Nanobody substitutions at a helical surface of a DinB superfamily protein

The target is a DinB superfamily protein from Flavobacteriaceae, and the sequence used may be one domain of it. The site lies on helices, where hydrophobic side chains sit among charged and polar ones.

Target sequence: MNILEVIKEQITSVKEKTDTFIKNIDIEKWNVSPEILETNMNWQIGHLILANYLHGIASISGVNEQVRERINMQDFKKFYGPGSLPTMHLDEKPNNEGLLDLYEFIFDLIFIEINKINMEELNSETSIPNPIAKTKYEALMTLIKHQSWHNGQIAILDRVIRNQ

Starting binder, a 123-residue nanobody: EVQLVESGGRLVRTGGSLRLSCAASGFIVSRGAVGWFRQAPGKEREVVAAIIGKHGVTTHASFVKGRFTISRDNAKNTVYLQMNSLKPEDTAVYYCAADRRVNTYSPEAMDYWGQGTQVTVSS

Predicted starting complex, target first:
């Protein structure tokens, strides 16, 4: 098993964990924002869309036209970027079903992009500036770590929602 | 049982156009990865294009250079390859292949293969 196969398996694994929460958390409750947590499921998924695009698509092959056709990234940075507030812009944000569709669309594209690269390309610089990663390998590792990090936050969110 | 049946391969002149079809049964083309692959005599099988998942995201090999387009008709459970501006170096057997996992489209990873259809491009 080569490192590219391992990376694909790890990305699949962290996504499957998120999929479990998506299946079990009522989509009608994605805007529930427990005061102590300062987050909600809508924000978590929107934030993952942003990060997964940056680390798994744009850092690998540059600005993606299929993404530009479906997602206004300036709007998404405003809605879901670091420092954004989960309760802001509610009437401008995609509805939860639409957001889930975009989340899945981004992962489908990530798997396309990973299947294009070879071992030598993994060590090359990211295709666009990336504030965390210098190489495509580092960007993909950041995607995996970041998704797993947010899976932990979503697990706590799920628990709090269930006890309300 | 999964079956993939390619059709449309034939002899065409340089600069000509051709559309290949891959009719699938036992496999829902929108729930996995489907790709077109080609193998010229004495060469390894290589990916030409793939279409993945319910959103139908696509990729094309760099050697295509905008000349080929993969597409899909979910109602007919069929995947197409539109081939334009054909060159003699496009001469190959073209295969349709599929996999239930959306995370792969390499020749080594695809579980299901069609029989192939011959495309020959004459000078």
């Amino acid at each position: 098993m080569n490192i590219l196969e391992v990376i694909k398996e790890q990305i699949t694994s962290v996504k499957e964990k998120t999929d479990t929460f998506i299946k079990n958390i009522d989509i009608e409750k994605w805007n529930v924002s427990p005061e102590i947590l300062e987050t909600n499921m809508n924000w978590q998924i929107g934030h993952l869309i942003l990060a997964n695009y940056l680390h798994g698509i744009a850092s690998i092959s540059g600005v993606n036209e299929q993404v530009r056709e479906r997602i206004n990234m300036q709007d998404f940075k405003k809605f879901y970027g670091p420092g954004s507030l989960p309760t802001m812009h509610l009437d401008e944000k995609p509805n939860n079903e639409g957001l889930l569709d975009l989340y899945e669309f981004i992962f489908d594209l990530i798997f396309i992009e990973i299947n294009k690269i070879n071992m030598e390309e993994l060590n090359s610089e990211t295709s666009i500036p990336n504030p965390i990663a210098k190489t495509k390998y580092e960007a993909l590792m950041t995607l995996i770590k970041h998704q797993s990090w947010h899976n932990g936050q979503i697990a706590i969110l799920d628990r709090v929602i269930r006890n309300q | 049982e999964v079956q993939l049946v390619e059709s449309g391969g034939r002899l065409v002149r340089t600069g000509g156009s051709l559309r290949l079809s891959c009719a699938a049964s036992g496999f829902i083309v929108s729930r996995g990865a489907v790709g077109w692959f080609r193998q010229a005599p004495g060469k390894e099988r290589e990916v030409v294009a793939a279409i993945i998942g319910k959103h139908g995201v696509t990729t094309h090999a760099s050697f295509v250079k905008g000349r080929f387009t993969i597409s899909r008709d979910n109602a007919k459970n069929t995947v197409y390859l539109q081939m334009n501006s054909l060159k003699p170096e496009d001469t190959a057997v073209y295969y349709c292949a599929a996999d239930r996992r959306v995370n792969t489209y390499s020749p080594e990873a695809m579980d299901y293969w069609g029989q192939g259809t011959q495309v020959t491009v004459s000078s």

Every structure and outcome here comes from computation, and none from measurement. Residues are numbered sequentially along each chain, without an antibody numbering scheme.

In the starting model, the binder's CDR2 loop covers target Phe105, Asp108, Leu109 and Ile112, and binder Lys54 forms salt bridges with target Asp101 and Glu104. CDR3 meets target Thr12, Phe111, Ile112 and Asn115. Each mutant is made from the baseline, the best design so far, and compared with it. All substitutions are in the binder.

1. If p.Asn103Ile is made in CDR3, binding is predicted to suffer. The asparagine hydrogen-bonds to target Thr12, rests against Phe111 and bonds through its backbone to Asn115. Isoleucine has no polar group to offer the threonine, a likely cost, though the mutant cannot be placed reliably on the target.

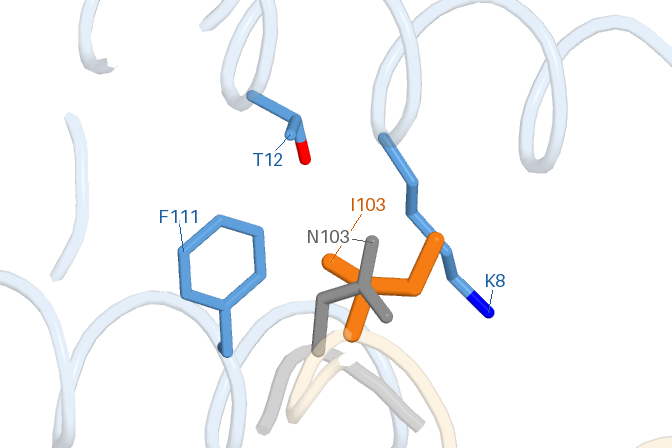
The p.Asn103Ile substitution, with the old side chain in gray, the new one in orange and target Lys8, Thr12 and Phe111 in blue. Only one of the repeated predictions is pictured each time, with dashes for its possible hydrogen bonds; a bond that most other predictions lack is treated as absent in the text.

2. As for p.Thr59Glu in CDR2, predicted binding is about the same as the baseline's. Like threonine, glutamate touches target Ile112, and it also reaches Lys116. Meanwhile binder Tyr105 loses its hydrogen bond to the target Ile112 backbone. Gain and loss may cancel, and the baseline keeps threonine.

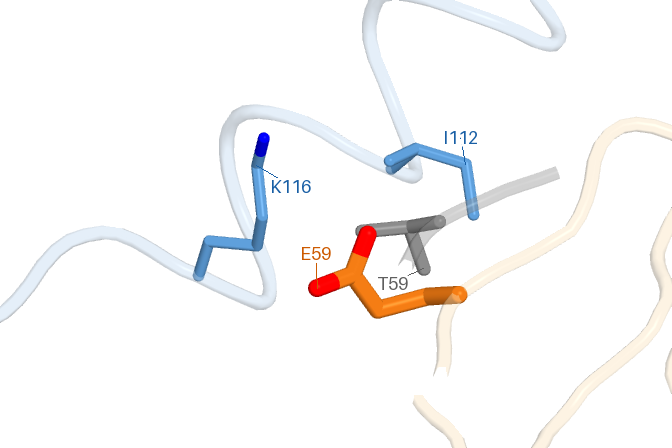
The p.Thr59Glu substitution beside target Ile112 and Lys116.

3. With p.Gly53His in CDR2, the modelled binder appears to hold the target less tightly. The glycine only grazes target Asp108, and the mutant has no dependable pose. There may be no room for a ring, or the loop may need glycine's flexibility.

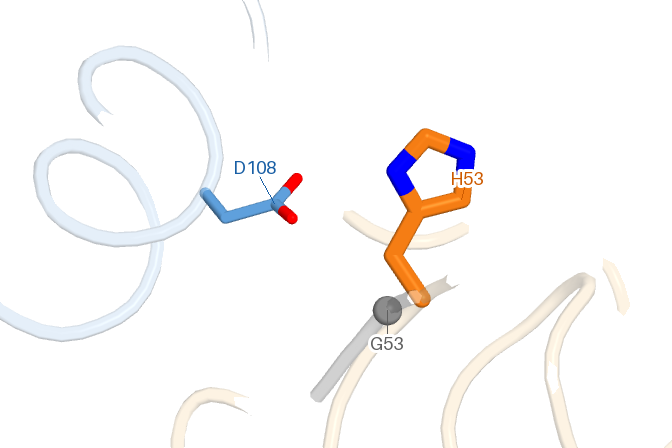
The p.Gly53His substitution beside target Asp108.

4. Bearing p.Ile52Thr in CDR2, the binder is expected to bind less strongly. The isoleucine lies against target Ile112, a hydrophobic pairing. Smaller, more polar threonine probably covers that surface less well, although its placement is uncertain.

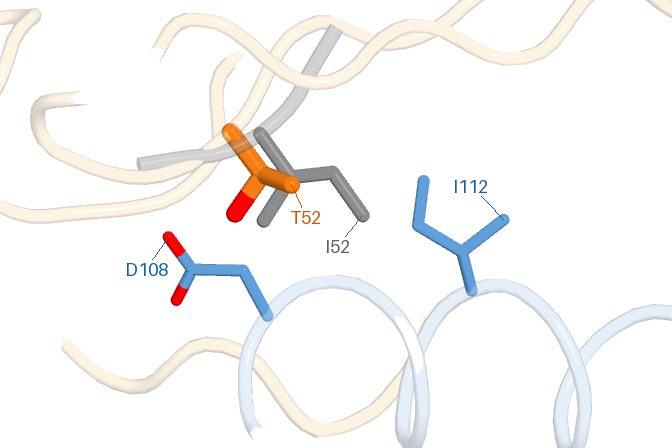
The p.Ile52Thr substitution with target Asp108 and Ile112.

5. Applied to CDR3, p.Tyr105Arg yields a looser binder in the prediction. The tyrosine lies across target Ile112 and Asn115 and hydrogen-bonds to the Ile112 backbone. No trustworthy complex emerges for arginine, whose flexible, charged chain is plausibly a poor replacement for a flat ring.

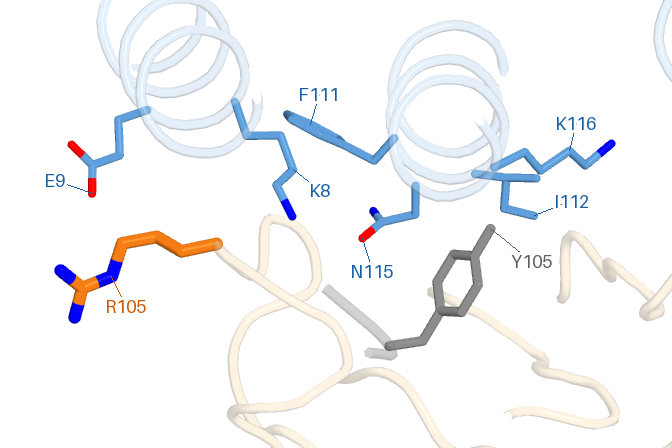
The p.Tyr105Arg mutant laid onto the earlier design's pose, near target Phe111, Ile112, Asn115 and Lys116.

6. Think of p.Tyr105Phe as a downgrade to predicted binding on this baseline. Phenylalanine keeps the ring but lacks the hydroxyl, so it presumably forfeits the bond to the target Ile112 backbone. The mutant's pose is too uncertain to confirm this, and the starting design remains the baseline.

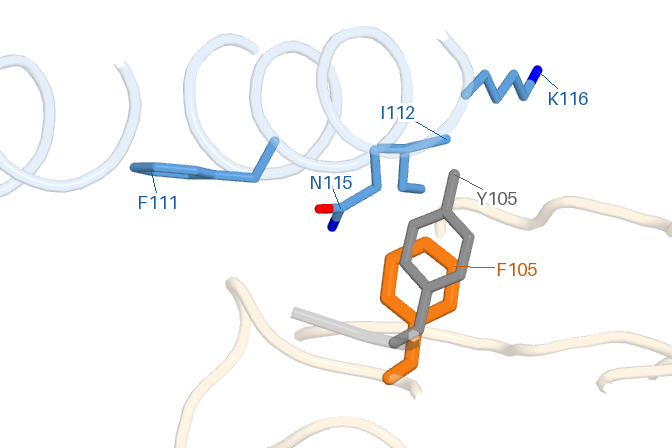
The p.Tyr105Phe substitution with target Phe111, Ile112, Asn115 and Lys116.

7. If p.Val57Leu is made in CDR2, binding is predicted to improve. Both residues nestle against target Phe105, Asp108, Leu109 and Ile112, but the longer leucine may fill this largely hydrophobic patch better. Binder Ile52 gains contact with target Asp108, while binder His55 loses a hydrogen bond to the target Asp101 backbone. This mutant becomes the baseline.

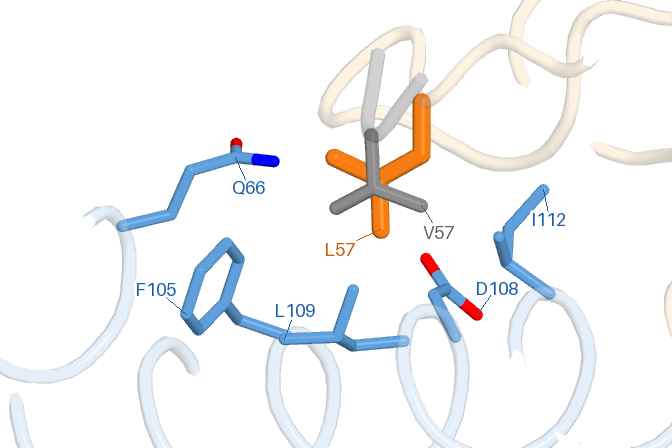
The p.Val57Leu substitution among target Gln66, Phe105, Asp108, Leu109 and Ile112.

8. As for p.Ile52Phe, predicted binding is far looser. The baseline's isoleucine fits against target Asp108 and Ile112, whereas the mutant finds no convincing position. Since threonine also fares poorly, this spot seems to suit a medium-sized aliphatic side chain.

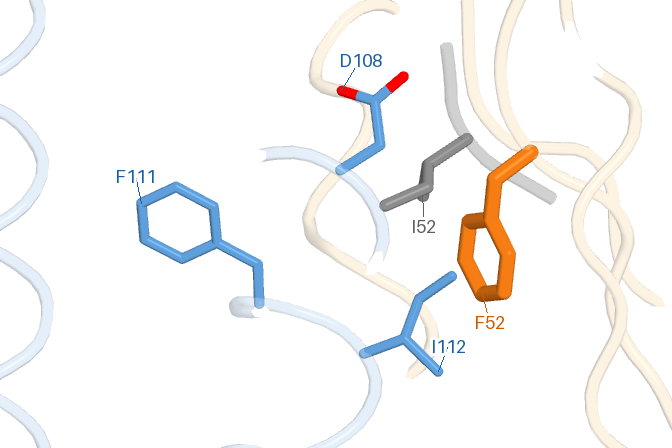
The p.Ile52Phe substitution with target Asp108, Phe111 and Ile112.

9. With p.Val102Lys in CDR3, the modelled binder appears to bind more tightly. Valine leans on target Phe111, while lysine instead forms a salt bridge with target Asp108. Pairing with an acid beside the hydrophobic patch is probably worth more than the small nonpolar contact it replaces. Lys102 joins Leu57 in the baseline.

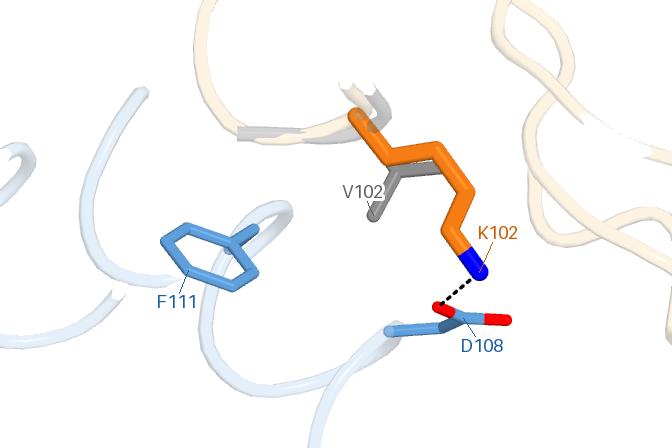
The p.Val102Lys substitution beside target Asp108 and Phe111.

10. Bearing p.Leu57Phe, the binder is expected to bind far less strongly. The ring retains leucine's partners and adds target Gln66. However, binder Ile52 loses touch with target Asp108, and binder Tyr105 with target Ile112. The extra bulk may prop the surfaces apart, so a local gain can hide losses elsewhere.

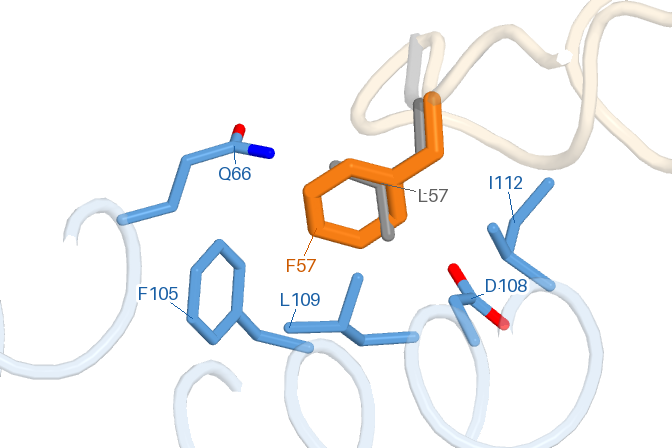
The p.Leu57Phe substitution among target Gln66, Phe105, Asp108, Leu109 and Ile112.

11. Applied to this baseline, p.Tyr105His yields a much looser binder in the prediction. Where tyrosine covers target Ile112 and Asn115, histidine lies against target Lys8. Binder Arg101 picks up target Glu16, but binder Asn103 loses its contact with target Phe111 and its backbone bond to Asn115. The smaller, more polar ring seems unable to keep CDR3 seated.

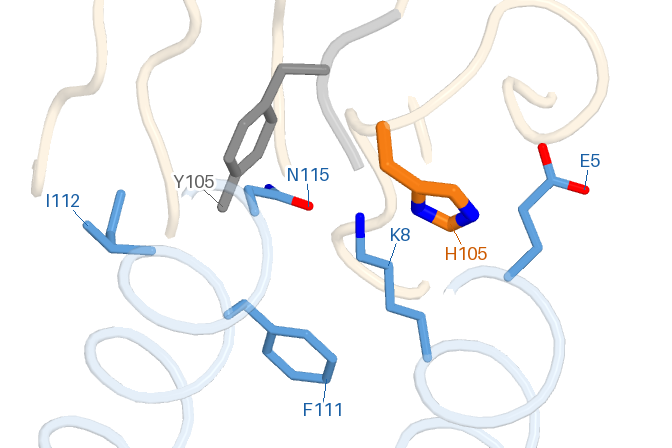
The p.Tyr105His substitution with target Glu5, Lys8, Phe111, Ile112 and Asn115.

12. Think of p.Tyr105Phe, now made alongside Leu57 and Lys102, as an upgrade to predicted binding. Both rings rest on target Ile112 and Asn115. Unlike the tyrosine replaced in mutant 6, this one makes no hydrogen bond to the target, so removing its hydroxyl may spare the cost of burying an unpaired polar group. The contacts do not settle the reason, but the reversal shows that a substitution's effect depends on its background. The phenylalanine is carried forward.

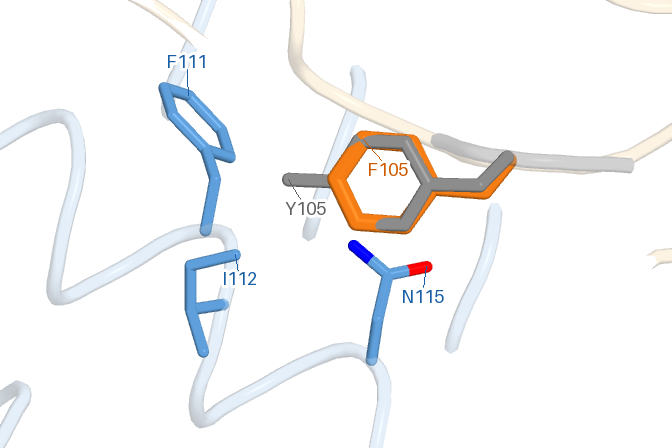
The p.Tyr105Phe substitution with target Phe111, Ile112 and Asn115.

13. If p.Thr104Ser is made in CDR3, binding is predicted to strengthen. Threonine only brushes target Lys8 and Asn115, whereas serine hydrogen-bonds to target Glu5. The backbone of binder Phe105 also gains a hydrogen bond to target Asn115. Shedding a methyl group may let the loop settle, and serine enters the baseline.

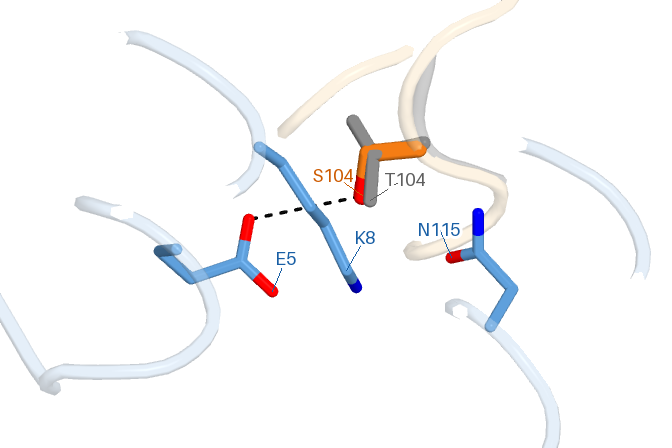
The p.Thr104Ser substitution beside target Glu5, Lys8 and Asn115.

14. As for p.Ser104Phe, predicted binding is far looser. The bond to target Glu5 gives way to packing against Asn115. Binder Arg101, Lys102 and Phe105 gain packing with target Glu16, Asp108 and Lys8, respectively. Yet the salt bridges from binder Lys54 to target Glu104 and from binder Arg101 to target Glu9 break, and binder Asn103 leaves target Phe111. The large ring apparently shifts both loops.

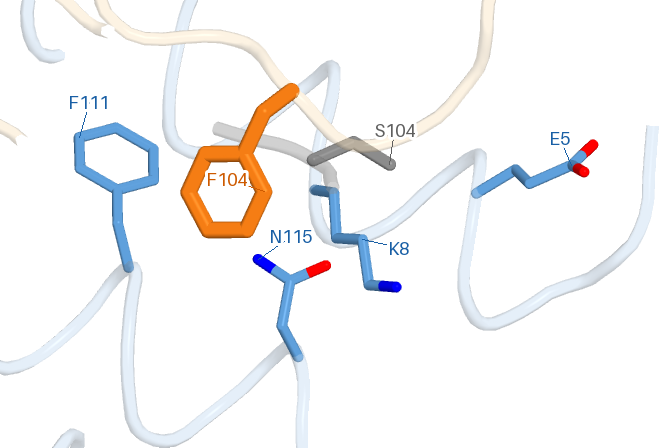
The p.Ser104Phe substitution with target Glu5, Lys8, Phe111 and Asn115.

15. With p.Asn103Tyr, the modelled binder appears to bind less tightly. Tyrosine still meets target Phe111 and adds Lys8, but the hydrogen bonds to target Thr12 and Asn115 disappear. A new salt bridge from binder Arg101 to target Glu16 does not seem to compensate. Together with mutant 1, this suggests that asparagine's compact amide matters here.

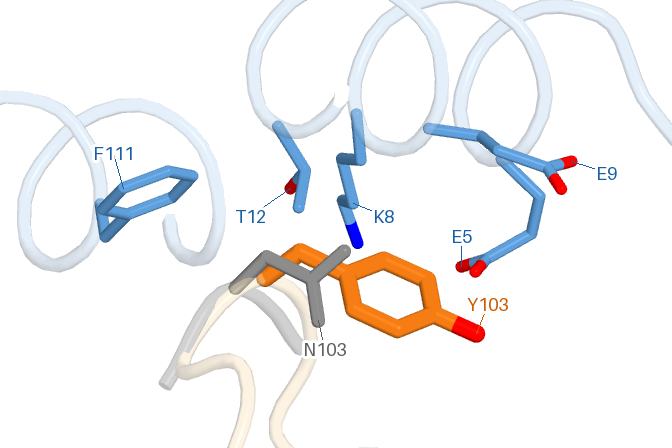
The p.Asn103Tyr substitution among target Glu5, Lys8, Glu9, Thr12 and Phe111.

16. Bearing p.His55Asn in CDR2, the binder is expected to bind less strongly. Both side chains touch target Phe105, but the hydrogen bond that histidine makes to target Asp101 in this baseline is replaced by one to Arg70. Binder Lys54 loses its salt bridge to target Glu104, and binder Phe105 its backbone bond to target Asn115. Histidine may help align the wider interface.

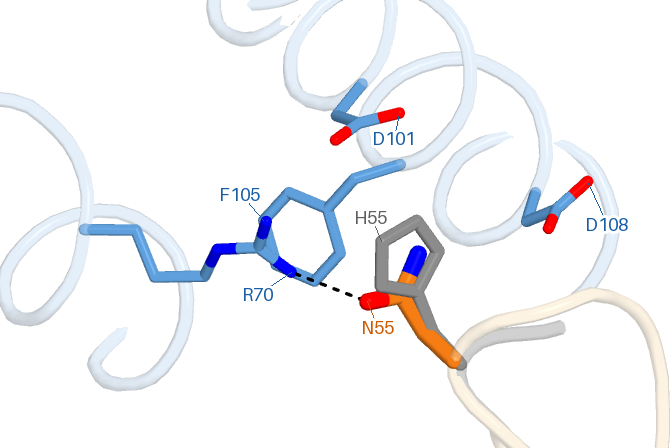
The p.His55Asn substitution with target Arg70, Asp101, Phe105 and Asp108.

17. Applied to the current baseline, p.Thr59Glu yields a looser binder in the prediction. Glutamate touches target Lys116 but gives up threonine's contact with Ile112. In mutant 2 it keeps that contact, which may explain why it is tolerated there.

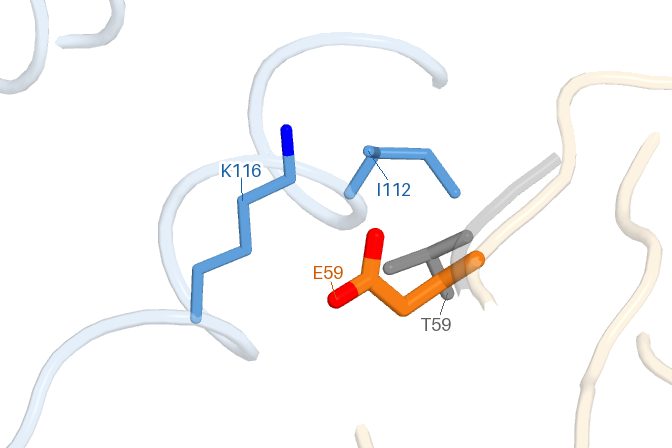
The p.Thr59Glu substitution beside target Ile112 and Lys116.

The best design overall is mutant 13, which carries p.Val57Leu, p.Val102Lys, p.Thr104Ser and p.Tyr105Phe. Its predicted binding is far better than the starting design's, and its interface is modelled with confidence.

Final sequence: EVQLVESGGRLVRTGGSLRLSCAASGFIVSRGAVGWFRQAPGKEREVVAAIIGKHGLTTHASFVKGRFTISRDNAKNTVYLQMNSLKPEDTAVYYCAADRRKNSFSPEAMDYWGQGTQVTVSS

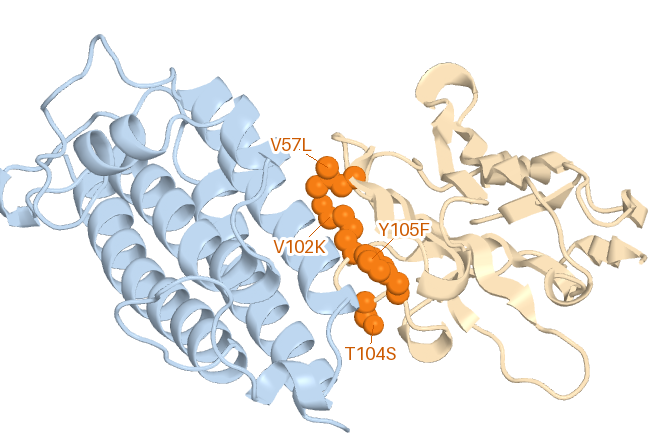
The final complex, with the target in pale blue, the binder in pale orange and the side chains that differ from the start as orange spheres.

Against this target, the predictions favor closely fitted packing around target Ile112. The binder supplies it with aliphatic Ile52 and Leu57, small Thr59 and an aromatic ring at position 105, where phenylalanine is preferred once Leu57 and Lys102 are present.

Around that core, they favor positive charges facing the target's acids: binder Lys54 with target Asp101 and Glu104, binder Arg101 with target Glu9, and binder Lys102 with target Asp108. They also favor hydrogen bonds from binder His55, Asn103 and Ser104 to target Asp101, Thr12 and Glu5, respectively.

The changes to avoid most are phenylalanine at binder positions 52, 57 and 104 and histidine at 105. The predictions also disfavor threonine at 52, histidine in place of Gly53, asparagine at 55, glutamate at 59 in the final background, arginine at 105, and isoleucine or tyrosine in place of Asn103.